# Side-chain replacements in a minibinder against a replicative DNA helicase

The target is a replicative DNA helicase from Spongiibacteraceae, possibly a single domain of it.

Target sequence: MNTKIFEQVHTLATDMLAAAESENSEQFSRLYQELQSICFDNEDDESKNHPVQWETLADFTEDAEEALRHYKKALGFADEIGARDYKASICYAQAMLLADEERLDEARSAIEEAQEYSNGLSDQELLDDIAELSKALEG

The mostly helical site combines nonpolar and aromatic target residues (F6, L17, V52, F60, Y86) with acidic ones (E7, E55, D59, D85, E125) and a loop carrying S122 and D123.

The first parent, an 89-residue minibinder: SLEERLNRLFMRGALELLRRLGLEIDGDRASSAEQVIGDRTMAVRIDDDGSAAITVRDADGRVLFEDSVASKPRDLDDLVRRAIAALEA

Predicted structure:
């Protein structure tokens, strides 16, 4: 993890949430472009990549296919560091997006992966979220 | 909410930074850890109420940094970053 990039991404996320709440779409777009630049300008430098920046970018990406590509990037970096907590969280976010898009077979597949990565985790909120979505997708 | 998910994401990143320093902390329940890093010691405490505290001491036990936050999902990464700066000062 690069601590400077981590801090920049956290600041951008905080400011983007504030811009969205105040309906400042021009500021939101400017901040999103800055976050996007951080992710893509460093994409080829393994020492500067981490699942946090790519998941954050995905979480703020409006286009579903683009967001799924960013989540896939985030999942790849989480896998490289062996971090099951990141993998479970990212798979849950993918499942939510796929369910919102009415892509239910893909959503069920993603939530099953989230369940598998969540085994042994103590993050009760994440475990509860995964269980709730899994139940909602039954049928 | 997106805000709640992002707060947990950044808390997870902060806990990862602590793990890389040798401080194994379970951010989801009360726990504590202490590690010697160079000529300094960092101690981290997570309480049941969701608050967190970090203390950095020099080799003589003098406090170089000490602070706490009431809400670790929202504020832990800032606390950790400031404590790491005190390790490097």
């Amino acid at each position: 993890m690069n601590t400077k990039i981590f801090e920049q991404v956290h600041t951008l996320a905080t400011d983007m949430l504030a811009a969205a709440e105040s309906e400042n779409s021009e500021q939101f777009s400017r901040l999103y472009q800055e976050l996007q630049s951080i992710c893509f300008d460093n994409e080829d430098d393994e020492s500067k990549n981490h699942p946090v920046q790519w998941e954050t970018l995905a979480d703020f990406t409006e286009d579903a296919e683009e967001a799924l590509r960013h989540y896939k990037k985030a999942l790849g970096f989480a896998d490289e560091i062996g971090a099951r907590d990141y993998k479970a969280s990212i798979c849950y976010a993918q499942a939510m997006l796929l369910a919102d898009e009415e892509r239910l077979d893909e959503a069920r597949s993603a939530i099953e992966e989230a369940q598998e990565y969540s085994n042994g985790l103590s993050d009760q909120e994440l475990l509860d979220d995964i269980a709730e979505l899994s139940k909602a997708l039954e049928g | 909410s997106l805000e709640e998910r992002l707060n947990r994401l950044f808390m997870r990143g902060a806990l990862e930074l602590l793990r890389r320093l040798g401080l194994e902390i379970d951010g989801d329940r009360a726990s504590s850890a202490e590690q010697v890093i160079g000529d300094r010691t960092m101690a981290v405490r997570i309480d049941d109420d969701g608050s967190a505290a970090i203390t950095v001491r020099d080799a003589d036990g003098r406090v170089l940094f000490e602070d706490s936050v009431a809400s670790k999902p929202r504020d832990l990464d800032d606390l950790v970053r400031r404590a790491i700066a005190a390790l490097e000062a």

All structures and binding effects are computational predictions, not experimental measurements. Below, residues belong to the binder unless marked as the target's.

## D28->S

Problem: Only mutants that improve binding are worth keeping. Does D28->S qualify?

Solution: It doesn't; predicted binding is flat. In the binder's loop, serine removes a negative charge near target D123 but gives up a hydrogen bond to that residue's backbone. The effects may cancel.

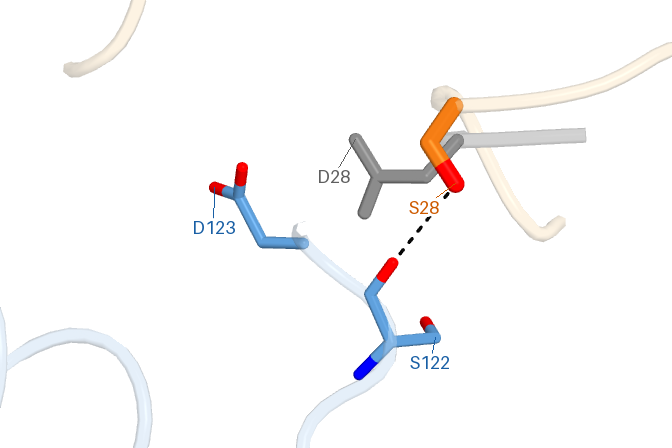
D28->S beside target S122 and D123, with the old side chain gray, the new one orange and target residues blue. Only one of the repeated predictions is pictured each time, with dashes for its possible hydrogen bonds; the text follows the consensus of the predictions, so the two can differ.

## D26->P + R81->K

Problem: What's the likely effect of D26->P + R81->K?

Solution: A predicted loss in binding. Proline removes the loop's hydrogen bond to target S122, while lysine on helix 2 touches target E7 without arginine's salt bridge. Either replacement could be responsible.

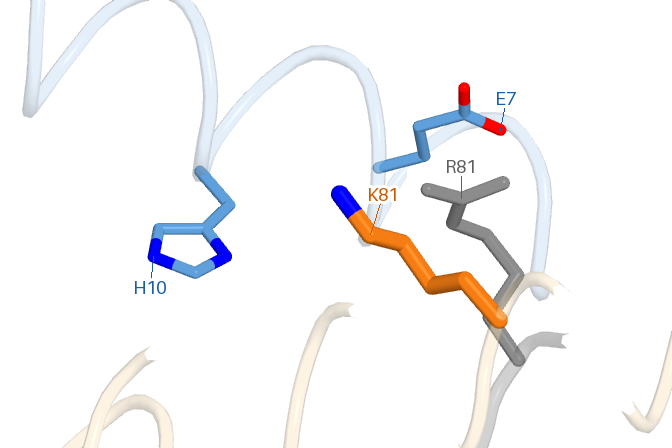
R81->K near target E7 and H10.

## L6->H

Problem: Would swapping the parent for L6->H improve binding?

Solution: No, a setback is predicted. On helix 1, leucine rests against target L17 and F60. Histidine leaves target F60 and hydrogen-bonds to target T14, apparently a poor trade for nonpolar contact.

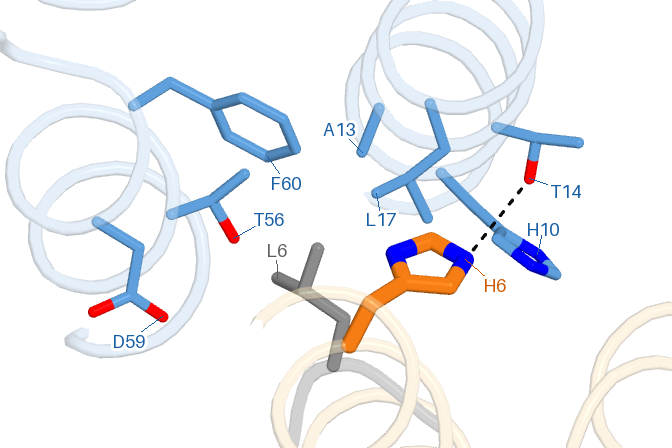
L6->H among target H10, T14, L17 and F60.

## R20->D + P73->R

Problem: Does R20->D + P73->R qualify as an improvement?

Solution: It qualifies; predicted binding goes up, and this becomes the parent. Position 20 on helix 1 loses contact with target M1, while arginine on helix 2 forms a salt bridge with target E125, where proline had no lasting partner. That pairing plausibly helps, but neither replacement is tested alone.

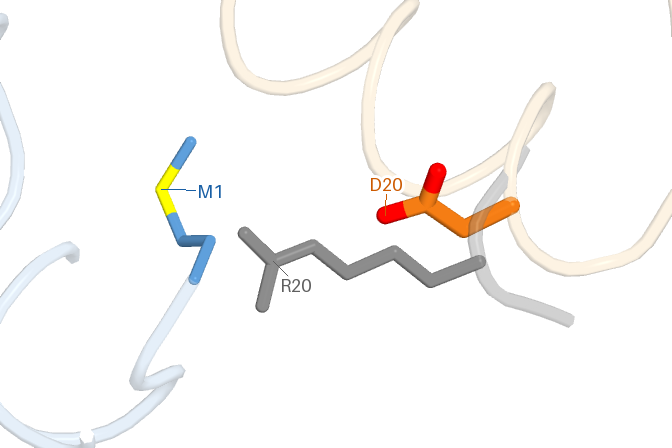
R20->D near target M1.

## D77->A

Problem: What should we expect from D77->A?

Solution: A predicted gain, and the replacement is carried forward. On helix 2, alanine keeps contact with target F6 and H10 but drops the hydrogen bond to the latter. Removing a charge beside a nonpolar ring may outweigh that bond.

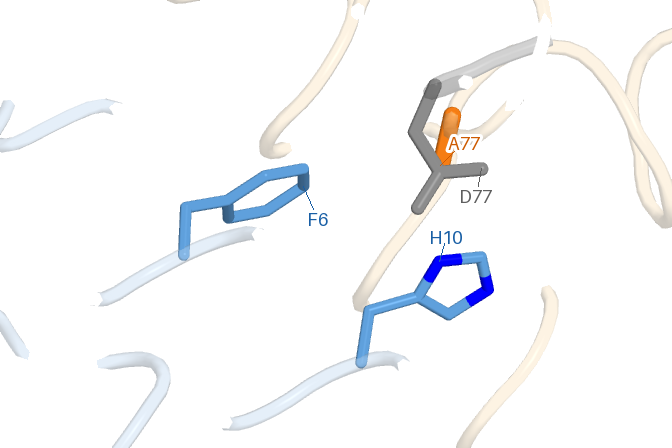
D77->A beside target F6 and H10.

## D28->S, with A77 present

Problem: Would D28->S improve on this parent?

Solution: No, the modelled change is lateral. Serine only grazes target S122, losing hydrogen bonds to it and to the target D123 backbone. Relief of charge repulsion may again compensate.

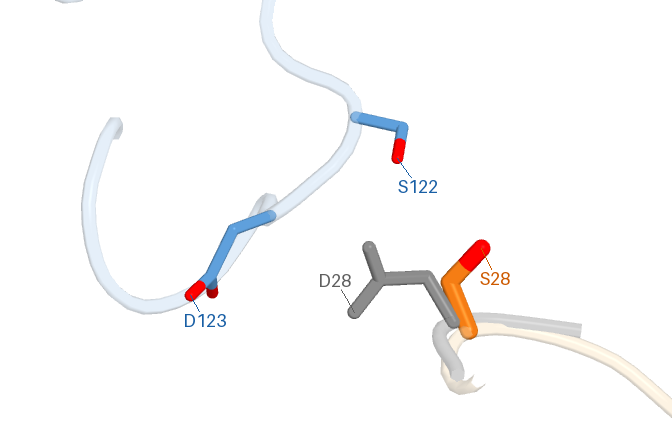
D28->S beside target S122 and D123.

## R12->L

Problem: If only gains count, does R12->L qualify?

Solution: It doesn't; computed binding is flat. On helix 1, leucine loses salt bridges to target D85 and D123 but still lies against target D85 and Y86. R73 picks up a bridge to target D123, perhaps offsetting the loss.

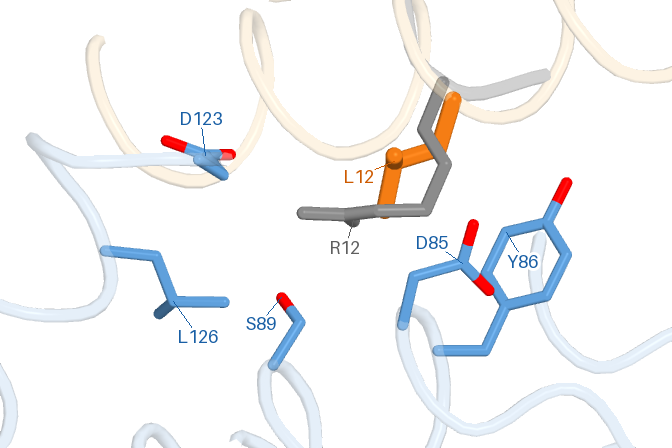
R12->L among target D85, Y86 and D123.

## L2->R

Problem: What's the likely effect of L2->R?

Solution: No real change is predicted. At the start of helix 1, arginine keeps leucine's contacts with target D59 and F60 but loses target L17. Its long aliphatic stem may substitute adequately.

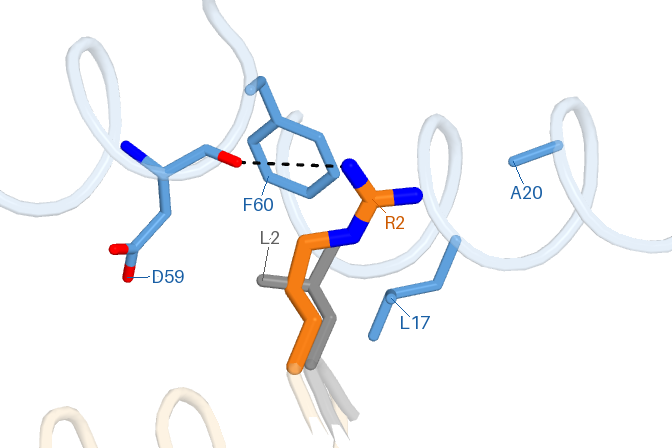
L2->R near target L17, D59 and F60.

## R5->N + F10->L

Problem: Would trading the parent for R5->N + F10->L help?

Solution: No, a large setback is predicted. On helix 1, asparagine loses the salt bridge to target D59 and contact with target Y92. Leucine keeps target F6 and H10 but misses target V9, A13 and V52, which phenylalanine reaches. R12 also loses its salt bridges. Weaker charge pairing and poorer filling may both matter; their shares are unknown.

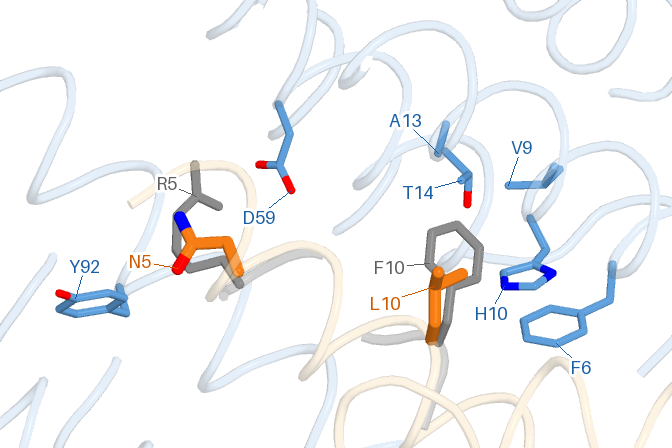
R5->N + F10->L with target F6, V9, A13, D59 and Y92.

## D28->L

Problem: Does D28->L make the cut?

Solution: It doesn't; predicted binding stays level. Leucine lies against target S122 and D123 without aspartate's hydrogen bonds or repulsion, suggesting a tolerant loop position.

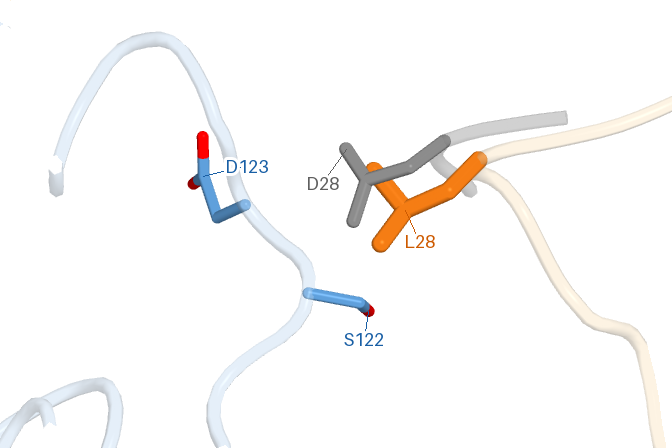
D28->L beside target S122 and D123.

## R12->K

Problem: What is R12->K likely to do?

Solution: Binding is expected to stay about the same. Lysine keeps contact with target Y86 and the bridge to target D123. It loses the bridge to target D85, which seems dispensable.

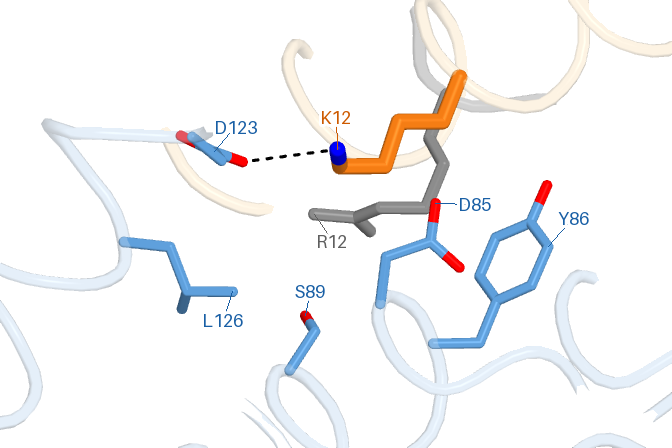
R12->K among target D85, Y86 and D123.

## A14->F + R81->H

Problem: Would switching to A14->F + R81->H improve binding?

Solution: No, the computed setback is large. Histidine replaces the salt bridge to target E7 with a hydrogen bond. Position 14 on helix 1 only brushes target F6 with either side chain. These contacts don't explain so large a loss; phenylalanine might crowd the binder's own fold, but its effect isn't isolated.

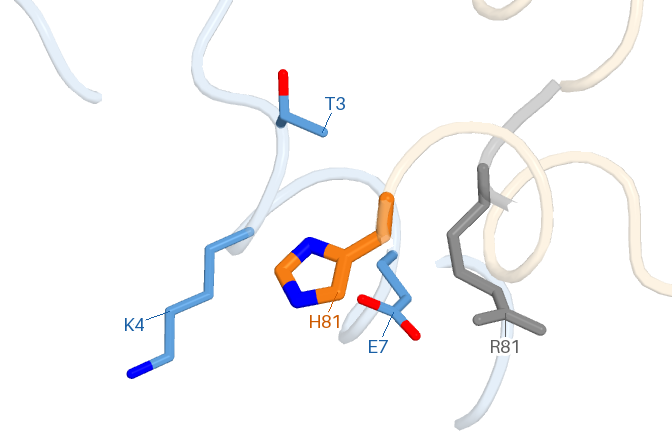
R81->H near target T3, K4 and E7.

## L9->K

Problem: Does L9->K qualify as a gain?

Solution: It doesn't; modelled binding is flat. On helix 1, lysine retains contact with target V52 and E55 and leaves target Y86. A new hydrogen bond to target T56 and salt bridge to target D59 may just repay that loss and the cost of burying a charge.

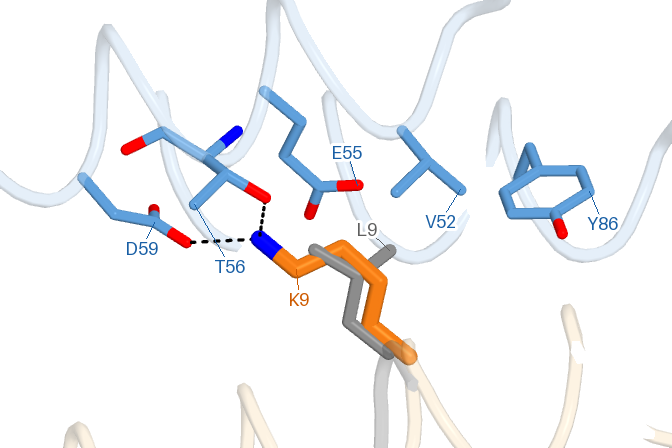
L9->K among target V52, T56, D59 and Y86.

## R81->L

Problem: What's the likely effect of R81->L?

Solution: A predicted gain, making this mutant the parent. Leucine gives up the salt bridge to target E7, still touches that residue, and reaches target F6. The added nonpolar contact, which neither lysine nor histidine makes, probably explains the benefit.

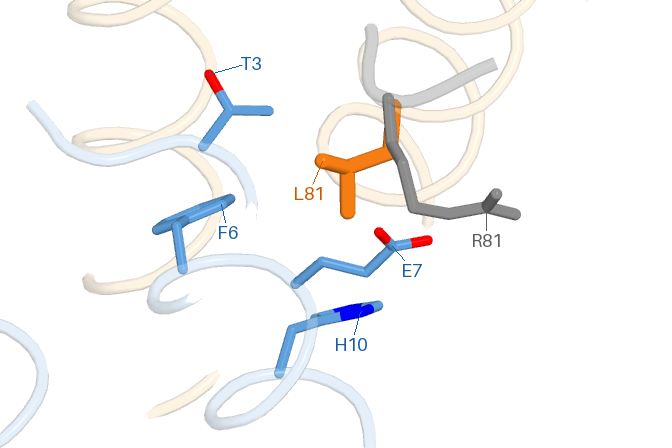
R81->L beside target F6 and E7.

## G13->M

Problem: Would replacing the parent with G13->M help?

Solution: No, a setback is expected. Methionine reaches target F6 and V52, but glycine's backbone hydrogen bond to target Y86 disappears, and L6 and L9 lose contacts. The bulk may displace helix 1.

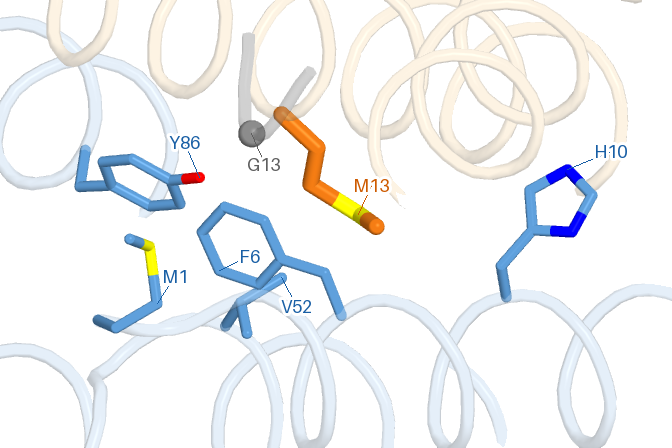
G13->M among target F6, V52 and Y86.

## L6->I

Problem: Does L6->I earn a place?

Solution: It doesn't; predicted binding is flat. Isoleucine loses target T56 but keeps target L17, D59 and F60, apparently preserving the nonpolar fit that histidine disturbs.

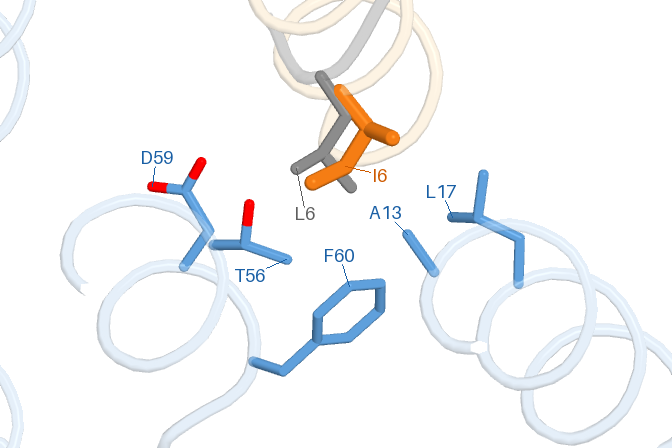
L6->I among target L17, T56, D59 and F60.

## What this target wants

The best design carries R20->D + P73->R + D77->A + R81->L. It is predicted to bind far better than the start, with a confidently modelled interface.

Final sequence: SLEERLNRLFMRGALELLRDLGLEIDGDRASSAEQVIGDRTMAVRIDDDGSAAITVRDADGRVLFEDSVASKRRDLADLVLRAIAALEA

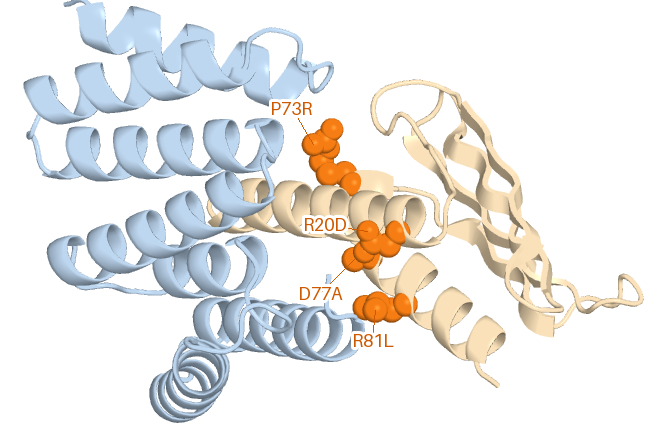
The final complex, with the target pale blue, the binder pale orange and side chains differing from the start as orange spheres.

Helix 1 carries most of the interface. There, the predictions favor leucine or isoleucine at 6, glycine at 13, and keeping both R5 opposite target D59 and aromatic F10 against target V9, A13 and V52, though those two are only changed together. On helix 2, they favor nonpolar A77 and L81 against target F6. R73 facing target E125 is favored in combination with D20.

Positions 2, 9, 12 and 28 tolerate the replacements tried, without predicted gain. The predictions argue against histidine at 6, methionine at 13, and the pairs D26->P + R81->K and, especially, R5->N + F10->L and A14->F + R81->H.